The target is Transcription regulator PadR N-terminal domain-containing protein, from Stenotrophomonas.

Target sequence: MDIPAPAPSSPRPLGRGDLRWLLLWLLGQRPHHGYELIQQVSQMFARRYTPSAGSVYPLLAEFERQHWVLVEPGDGRKCYRLSSTGQALLQVQDEAVQDALLRARHSARQLAKQQLPAPIRQAMAQLTQQLLQQRQPWPPQQVAAAAALIAQAAIVLGADPASPPDPA

Starting nanobody binder, numbered sequentially along the chain: QVQLVESGGGMVQPGGSLRLSCAASGFTFSDAGMSWVRRAPGKGPEWVSTIRRRDGSTSYADSVKGRFTISRDNAKNTLYLQMNSLKPEDTALYYCATFIITESSPDLHWGQGTQVTVSS

Predicted starting complex, target first:
Amino acid sequence: MDIPAPAPSSPRPLGRGDLRWLLLWLLGQRPHHGYELIQQVSQMFARRYTPSAGSVYPLLAEFERQHWVLVEPGDGRKCYRLSSTGQALLQVQDEAVQDALLRARHSARQLAKQQLPAPIRQAMAQLTQQLLQQRQPWPPQQVAAAAALIAQAAIVLGADPASPPDPA
Amino acid sequence: QVQLVESGGGMVQPGGSLRLSCAASGFTFSDAGMSWVRRAPGKGPEWVSTIRRRDGSTSYADSVKGRFTISRDNAKNTLYLQMNSLKPEDTALYYCATFIITESSPDLHWGQGTQVTVSS
């Protein structure tokens, strides 16, 4: 049994079965080289996690053996594309594919939260506790002051001061 | 072993109806999502319809929406496809399909198919 090594709190944000579906889903959108698939999965996690070549290439070999993908020779690198059988598989198993995508999105959000610096995590926890303790009506002067400080923190982190807030 | 046996195909005039059946065995039918896939002459497999395991929801290819209805009877381990308002382009070999994880490897399973021919 291969136990994944721990990262700070989540060493394997994708289970092997989910990585399988994610790779097939990416190939259903367009052909990819194997390194592009690694890059695409990494981008889904804002580069906080990158699957290893040792995780990705054995799955691609399995897909080829199952005739789910076709390999096109190219400029010295294999280019993978979904076969018609692979395309039918994505539709037949659309529930499993959607579940894998949802778990990946959840895992990406959790990994981002876990990688916040501790002082920011602690400050956010304190702010949330005070917000949940507020009684209505909210004092208007306190609301204005708190909103201004939160907006300034966003500016420090790179937000454009002139940007309109994102709706709902 | 997984077995999927399709039946109910035949020849029908345009505008006609057929009901396909798929008898399933060798796996827990109620835990599996089930699909219909068809193969027209000279073409690769085309997905037609799916009924999902989790909530029983259904989906259809655009070419068959409003004309075809997928259903299942878990007590009889049988999948159905009701095909109404048939067109010549519906002519194909129709397969039921499911995805099964076995000790050997995960695999997409199909039956032998049942021929549907819509002749004008």
């Amino acid at each position: 049994m291969d136990i994944p090594a721990p990262a700070p709190s989540s060493p394997r944000p994708l289970g092997r079965g989910d990585l399988r579906w994610l790779l097939l889903w990416l190939l259903g959108q367009r052909p990819h080289h194997g390194y592009e698939l690694i890059q695409q999965v990494s981008q889904m996690f804002a580069r906080r996690y990158t699957p290893s070549a040792g995780s990705v290439y054995p799955l691609l070999a399995e897909f080829e053996r199952q005739h789910w993908v076709l390999v096109e020779p190219g400029d010295g690198r294999k280019c993978y594309r979904l076969s018609s059988t692979g395309q039918a598989l994505l539709q037949v198993q659309d529930e499993a594919v959607q579940d894998a995508l949802l778990r990946a999105r959840h895992s990406a959000r959790q990994l981002a939260k876990q990688q916040l610096p501790a002082p920011i995590r602690q400050a956010m926890a304190q702010l949330t506790q005070q917000l949940l303790q507020q009684r209505q009506p909210w004092p208007p002067q306190q609301v204005a002051a708190a909103a201004a400080l939160i907006a300034q923190a966003a500016i420090v982190l790179g937000a454009d001061p002139a940007s309109p807030p994102d709706p709902a | 072993q997984v077995q999927l046996v399709e039946s109910g195909g035949g020849m029908v005039q345009p505008g006609g109806s057929l009901r396909l059946s798929c008898a399933a065995s060798g796996f827990t039918f109620s835990d599996a999502g089930m699909s219909w896939v068809r193969r027209a002459p000279g073409k690769g497999p085309e997905w037609v319809s799916t009924i999902r395991r989790r909530d029983g929801s259904t989906s259809y290819a655009d070419s068959v929406k409003g004309r075809f209805t997928i259903s299942r009877d878990n007590a009889k381990n049988t999948l159905y496809l009701q095909m109404n308002s048939l067109k010549p382009e519906d002519t194909a070999l129709y397969y039921c399909a499911t995805f099964i994880i076995t000790e050997s490897s995960p695999d997409l399973h199909w039956g032998q198919g049942t021929q549907v021919t819509v002749s004008s």

The structures here are computed rather than measured, so every effect on binding is a prediction.

## Mutant 1

Does the binder gain or lose affinity on changing glycine 33 to serine and proline 106 to glycine?

Result: It gains a great deal of predicted affinity, and this mutant becomes the working design. In CDR1, Ser33 hydrogen-bonds to target Glu95, whereas glycine makes no lasting contact. In CDR3, Gly106 keeps proline's backbone hydrogen bond to target Gln66. The added bond or a more flexible loop may help, but the two effects cannot be separated.

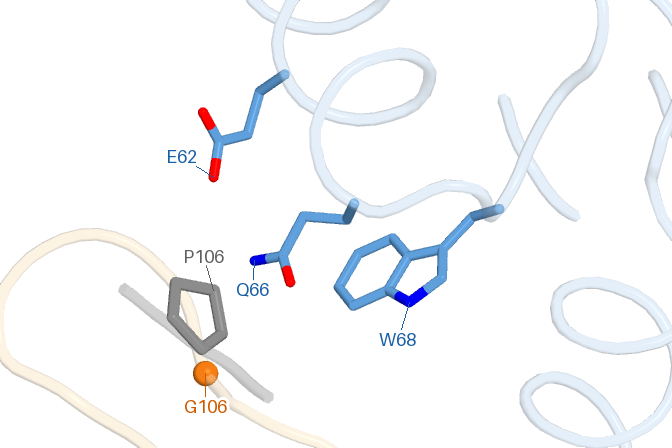
Proline 106 to glycine, with the old residue gray, the new one orange, and target Glu62, Gln66 and Trp68 blue. Dashes in these pictures mark polar contacts in a single prediction; the text follows the consensus of the predictions, so the two can differ.

## Mutant 2

If we change serine 33 to arginine and phenylalanine 99 to threonine, does binding go down?

Result: Yes, predicted binding drops sharply, and the mutant cannot be placed reliably on the target. In the working design, Ser33 bonds to target Glu95, while Phe99 in CDR3 rests against target Trp21, Trp68, Leu89 and Gln93. Threonine is probably too small for that largely hydrophobic patch, though the bulky arginine may also contribute.

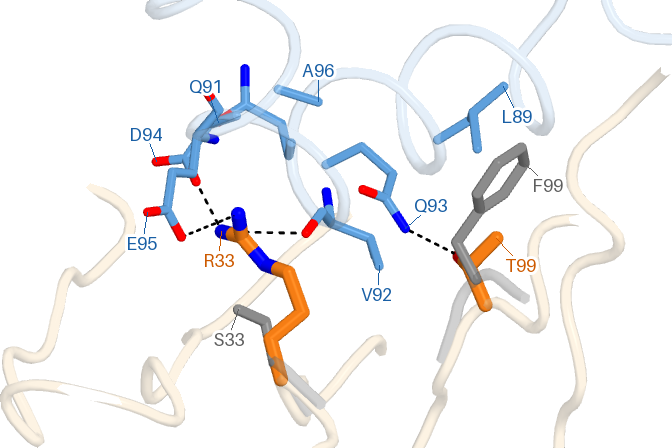
Serine 33 to arginine and phenylalanine 99 to threonine, with target residues including Leu89, Gln93 and Glu95.

## Mutant 3

Is changing serine 59 to tryptophan and aspartate 107 to glutamine harmful or helpful?

Result: Very harmful, according to the prediction, which finds no dependable binding position. Ser59 in CDR2 only grazes target Asp94, as Asp107 in CDR3 does target Gln66. Such slight contacts do not explain the loss, although tryptophan may be hard to accommodate.

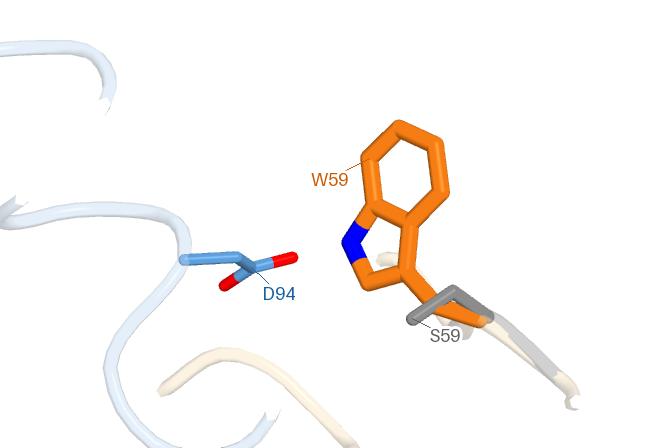
Serine 59 to tryptophan, overlaid on the working design's pose, with target Asp94.

## Mutant 4

Does changing arginine 52 to methionine strengthen binding?

Result: No, predicted binding gets far weaker, and the binder's placement becomes uncertain. Arg52 in CDR2 forms a salt bridge with target Asp94 and lies against target Glu95. Methionine has neither a charge nor a side-chain hydrogen-bond donor, so it may suit this acidic stretch of helix poorly.

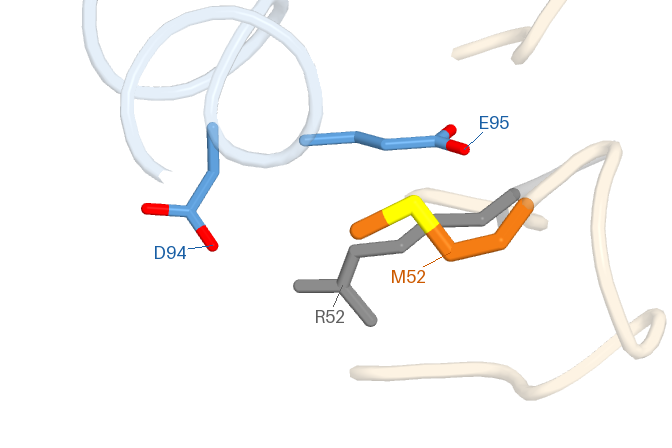
Arginine 52 to methionine, with target Asp94 and Glu95.

## Mutant 5

Is affinity gained or lost on changing serine 35 to threonine and leucine 108 to tyrosine?

Result: Much of the predicted affinity is lost, and no convincing complex emerges. Ser35 in CDR1 and Leu108 in CDR3 both sit against target Val92, and Leu108 also meets target Leu89. Both replacements are larger, so either could crowd this helix.

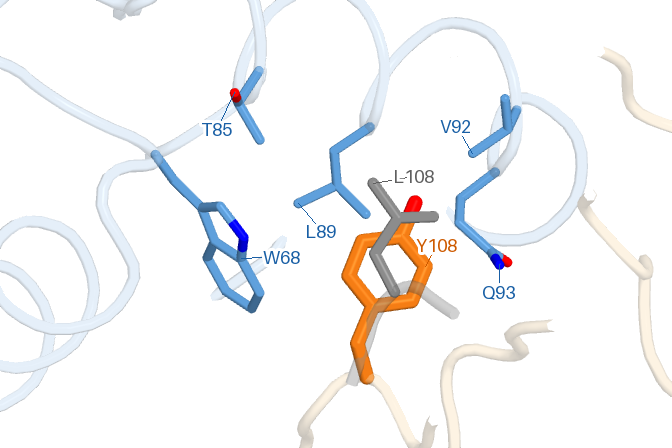
Leucine 108 to tyrosine, with target Trp68, Thr85, Leu89, Val92 and Gln93.

## Mutant 6

If we change serine 35 to glutamate and arginine 52 to histidine, does binding go down?

Result: Yes, it is predicted to fall steeply, with no trustworthy bound structure. Glutamate would put a charge where Ser35 meets the target's nonpolar Val92. Histidine, shorter than arginine and mostly neutral, is unlikely to keep the salt bridge to target Asp94. Either could be responsible.

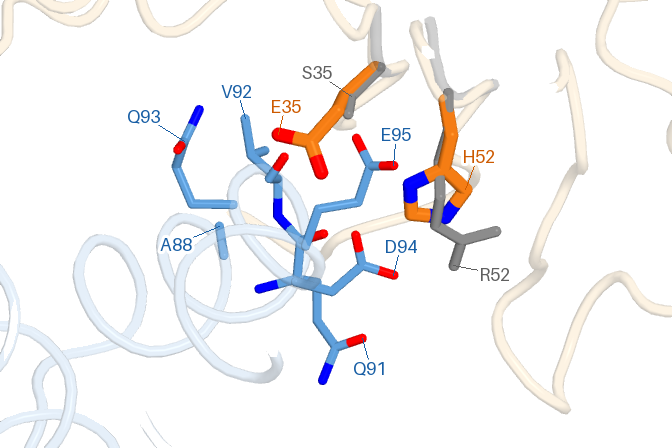
Serine 35 to glutamate and arginine 52 to histidine, overlaid on the working design's pose, with target residues including Val92, Asp94 and Glu95.

## Mutant 7

Is changing arginine 53 to methionine harmful or helpful?

Result: Apparently very harmful to predicted binding, leaving the binder's position in doubt. Arg53 in CDR2 only brushes target Glu95, so direct contacts do not account for this. Its positive charge may complement the acidic surface nearby, or the residue may support the loop's shape.

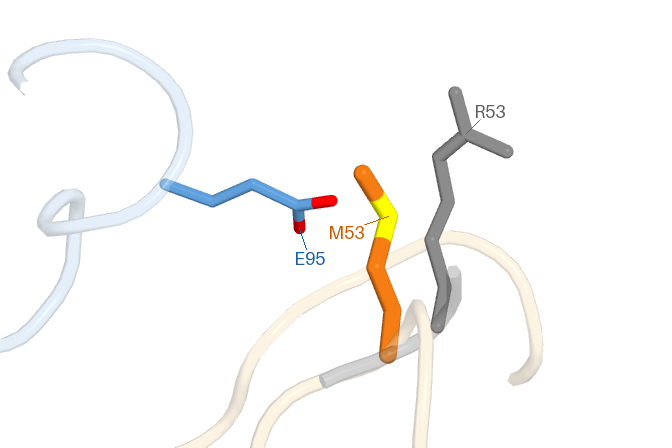
Arginine 53 to methionine, with target Glu95.

## Mutant 8

Does changing isoleucine 101 to glutamate strengthen binding?

Result: Yes, it strengthens predicted binding, and the substitution joins Ser33 and Gly106 in the working design. Ile101 in CDR3 has no consistent partner, whereas Glu101 forms a salt bridge with target Arg20. Binder Phe99 now also touches Arg20, suggesting that the charge pair holds the arginine against the ring.

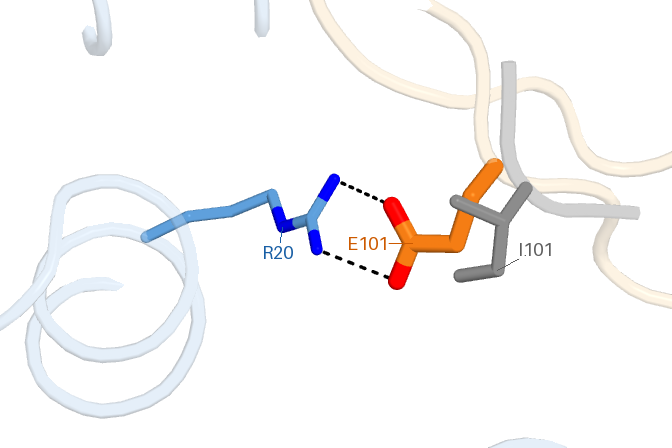
Isoleucine 101 to glutamate, with target Arg20.

## Mutant 9

Does the binder gain or lose affinity on changing threonine 50 to arginine and serine 105 to aspartate?

Result: Neither; predicted affinity is roughly conserved, and the working design stands. Both original residues touch the target only lightly. Arg50 in CDR2 adds a salt bridge to target Asp94 and a hydrogen bond to the backbone of target Gln91. Asp105 in CDR3 pairs with target Arg16 and makes a backbone hydrogen bond with target Arg20.

However, Asp105 also lies against the like-charged target Glu62, and binder Arg54 loses its salt bridges to target Glu95 and Asp99. The gains and costs plausibly cancel.

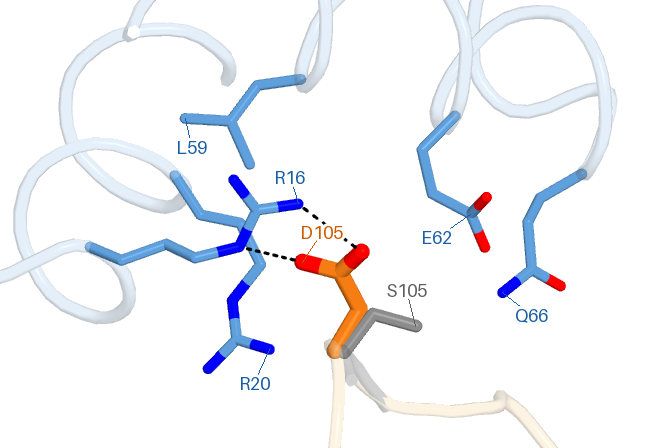
Serine 105 to aspartate, with target Arg16, Arg20, Leu59, Glu62 and Gln66.

## Mutant 10

If we change phenylalanine 99 to leucine, does binding go down?

Result: Yes, computed binding drops greatly. Leu99 still reaches target Trp21, Trp68 and Gln93, but loses phenylalanine's contacts with target Arg20 and Leu89. Hydrophobicity alone seems insufficient, and spanning this patch probably takes a broad aromatic ring.

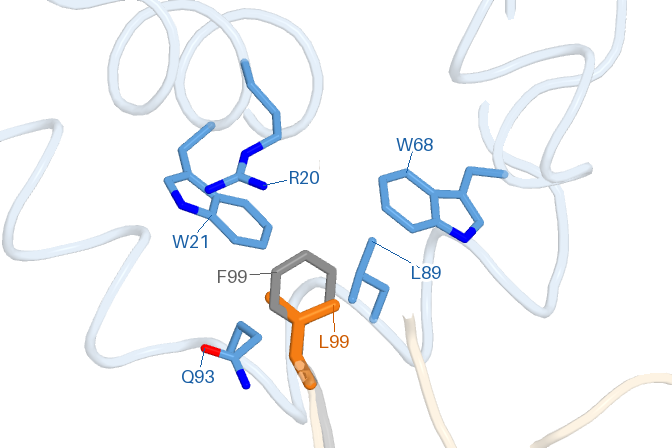
Phenylalanine 99 to leucine, with target Arg20, Trp21, Trp68, Leu89 and Gln93.

## Mutant 11

Is changing alanine 32 to histidine harmful or helpful?

Result: Neither, apparently, as predicted binding is about the same. Neither side chain at this CDR1 position engages the target consistently, which may explain the tolerance. The working design keeps alanine.

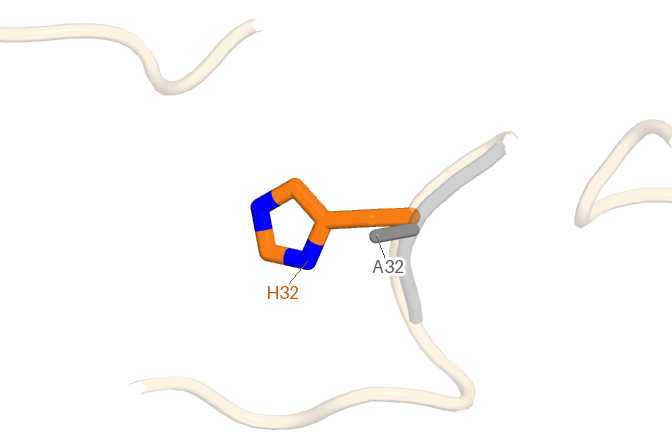
Alanine 32 to histidine, with no target residue near enough to draw.

## Mutant 12

Does changing serine 33 to histidine strengthen binding?

Result: No, modelled binding gets weaker. In the current working design Ser33 only skims target Glu95. His33 hydrogen-bonds to it, but binder Arg54 loses its packing against that glutamate and its salt bridge to target Asp99. The larger side chain may disturb more than its new bond is worth.

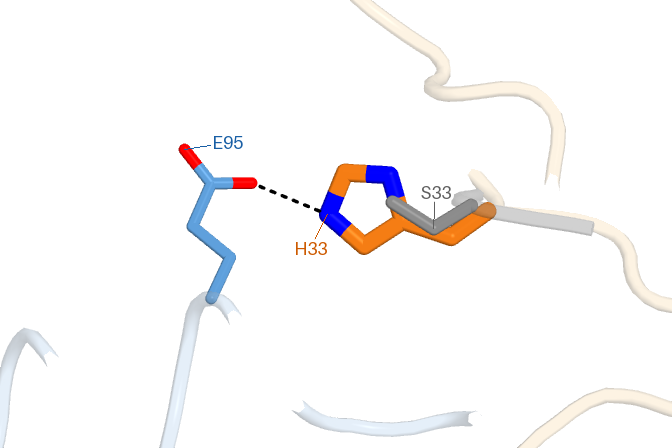
Serine 33 to histidine, with target Glu95.

## Mutant 13

Is affinity gained or lost on changing arginine 52 to glycine and arginine 54 to alanine?

Result: Predicted affinity is lost. These small CDR2 residues give up the arginines' salt bridges to target Asp94, Glu95 and Asp99, the likely cause. The binder's framework Trp47 also trades contact with target Ala88 for target Val92. The setback is milder than with methionine at 52, tried on an earlier working design, so a missing salt bridge probably does not fully explain that case.

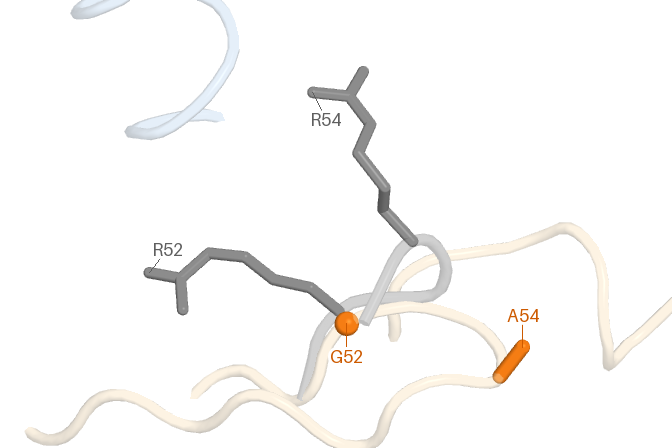
Arginine 52 to glycine and arginine 54 to alanine, with the old binder overlaid on the new pose and no target residue near enough to draw.

## Mutant 14

If we change aspartate 107 to serine, does binding go down?

Result: No, it is predicted to hold steady. Asp107 now hydrogen-bonds to target Gln66 in the working design, while Ser107 merely grazes target Gln66 and Trp68. Binder Arg54 also stops packing against target Glu95. Neither interaction appears essential, but the substitution is not carried forward.

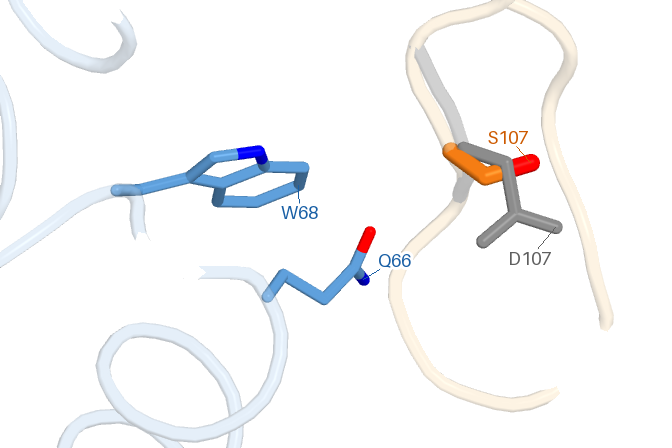
Aspartate 107 to serine, with target Gln66 and Trp68.

## Mutant 15

Is changing arginine 52 to phenylalanine and leucine 108 to isoleucine harmful or helpful?

Result: Severely harmful in the prediction, which yields no reliable complex. Phenylalanine cannot replace arginine's polar interaction with target Asp94. Isoleucine branches closer to the backbone than leucine and may fit less well against target Leu89. Their separate shares are unknown.

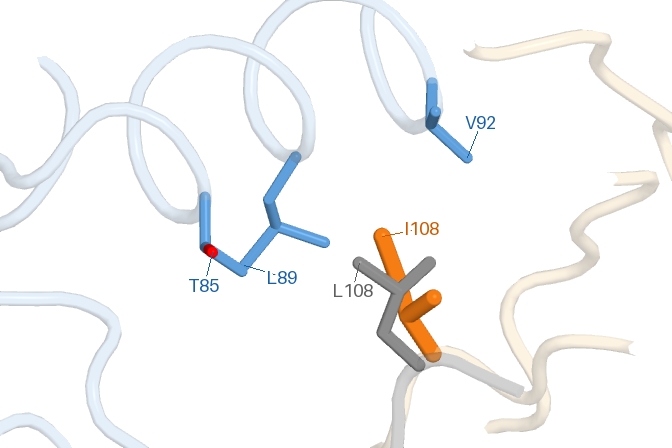
Leucine 108 to isoleucine, overlaid on the working design's pose, with target Thr85, Leu89 and Val92.

## Mutant 16

Does changing arginine 52 to tyrosine strengthen binding?

Result: No, predicted binding stays about the same, and arginine is retained. Tyr52 replaces the salt bridge to target Asp94 with a hydrogen bond and lies against both Asp94 and Glu95. Binder Trp47 loses contact with target Ala88, and binder Arg54 loses its packing against target Glu95 and its bridge to target Asp99. A hydrogen-bond donor can apparently stand in for the charge at 52.

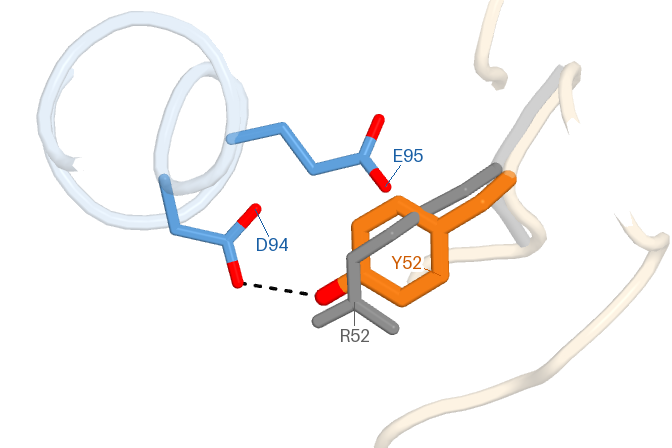
Arginine 52 to tyrosine, with target Asp94 and Glu95.

## Mutant 17

Does the binder gain or lose affinity on changing serine 105 to tyrosine?

Result: Neither; computed affinity is essentially conserved, so serine stays. Where Ser105 makes only glancing contacts, Tyr105 rests against target Leu59 and Glu62 and forms a backbone hydrogen bond with target Arg20. Binder Trp110 also reaches target Thr85. The contacts do not explain why no benefit follows.

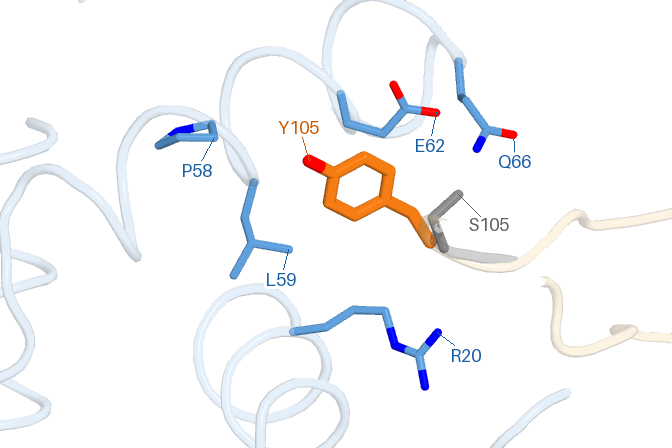
Serine 105 to tyrosine, with target Arg20, Pro58, Leu59, Glu62 and Gln66.

## Mutant 18

If we change phenylalanine 99 to tyrosine and aspartate 107 to glycine, does binding go down?

Result: No, predicted binding holds steady, and neither substitution is adopted. Tyr99 keeps the ring's contacts with target Trp21, Trp68, Leu89 and Gln93, and exchanges packing against target Arg20 for a hydrogen bond. Gly107 gives up the bond to target Gln66, and binder Arg54 no longer packs against target Glu95. This fits a need for a ring at 99 and some freedom at 107.

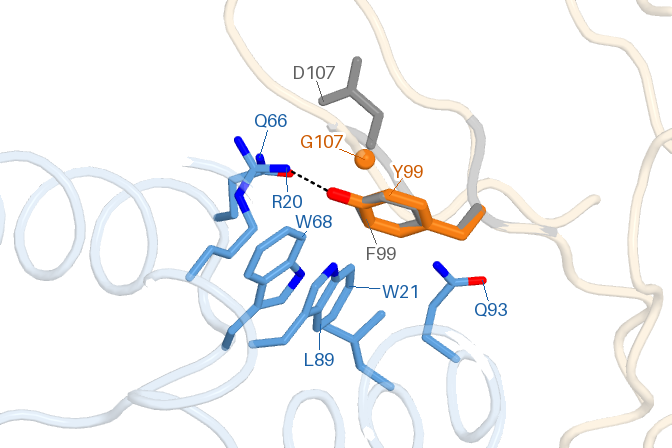
Phenylalanine 99 to tyrosine and aspartate 107 to glycine, with target Arg20, Trp21, Gln66, Trp68, Leu89 and Gln93.

## What the predictions favor

The best design in the series is mutant 8, which carries glycine 33 to serine, isoleucine 101 to glutamate and proline 106 to glycine. It is predicted to bind far better than the starting nanobody, through a confidently modelled interface.

Final sequence: QVQLVESGGGMVQPGGSLRLSCAASGFTFSDASMSWVRRAPGKGPEWVSTIRRRDGSTSYADSVKGRFTISRDNAKNTLYLQMNSLKPEDTALYYCATFIETESSGDLHWGQGTQVTVSS

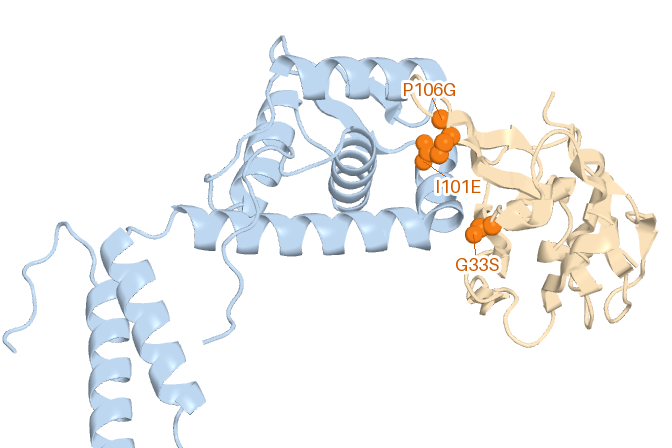
The final complex, with the target pale blue, the binder pale orange, and side chains that differ from the start as orange spheres.

In the binder's CDR3, the predictions favor an aromatic ring at 99 against the target's Trp21, Trp68 and Leu89, with glutamate at 101 to pair with target Arg20. In CDR2, they favor arginines at 52, 53 and 54 near the target's acidic Asp94, Glu95 and Asp99, with tyrosine an acceptable alternative at 52. Binder Ser33 and Gly106 are favored as a pair.

The binder's small Ser35 and nonpolar Leu108 cover target Val92 and Leu89 and seem worth keeping, although neither is varied alone. Its framework Pro45 and Trp47 also lie along the target, from Ser84 to Gln91, but are untested.

The predictions argue against nonaromatic residues at binder position 99, bulky ones at 33, methionine at 52 or 53, and removing Arg52 and Arg54 together. Positions 32, 105 and 107 tolerate some change without improving. Above all, avoid adding contacts at the expense of Arg54's salt bridges, since no mutant that makes this trade improves predicted binding.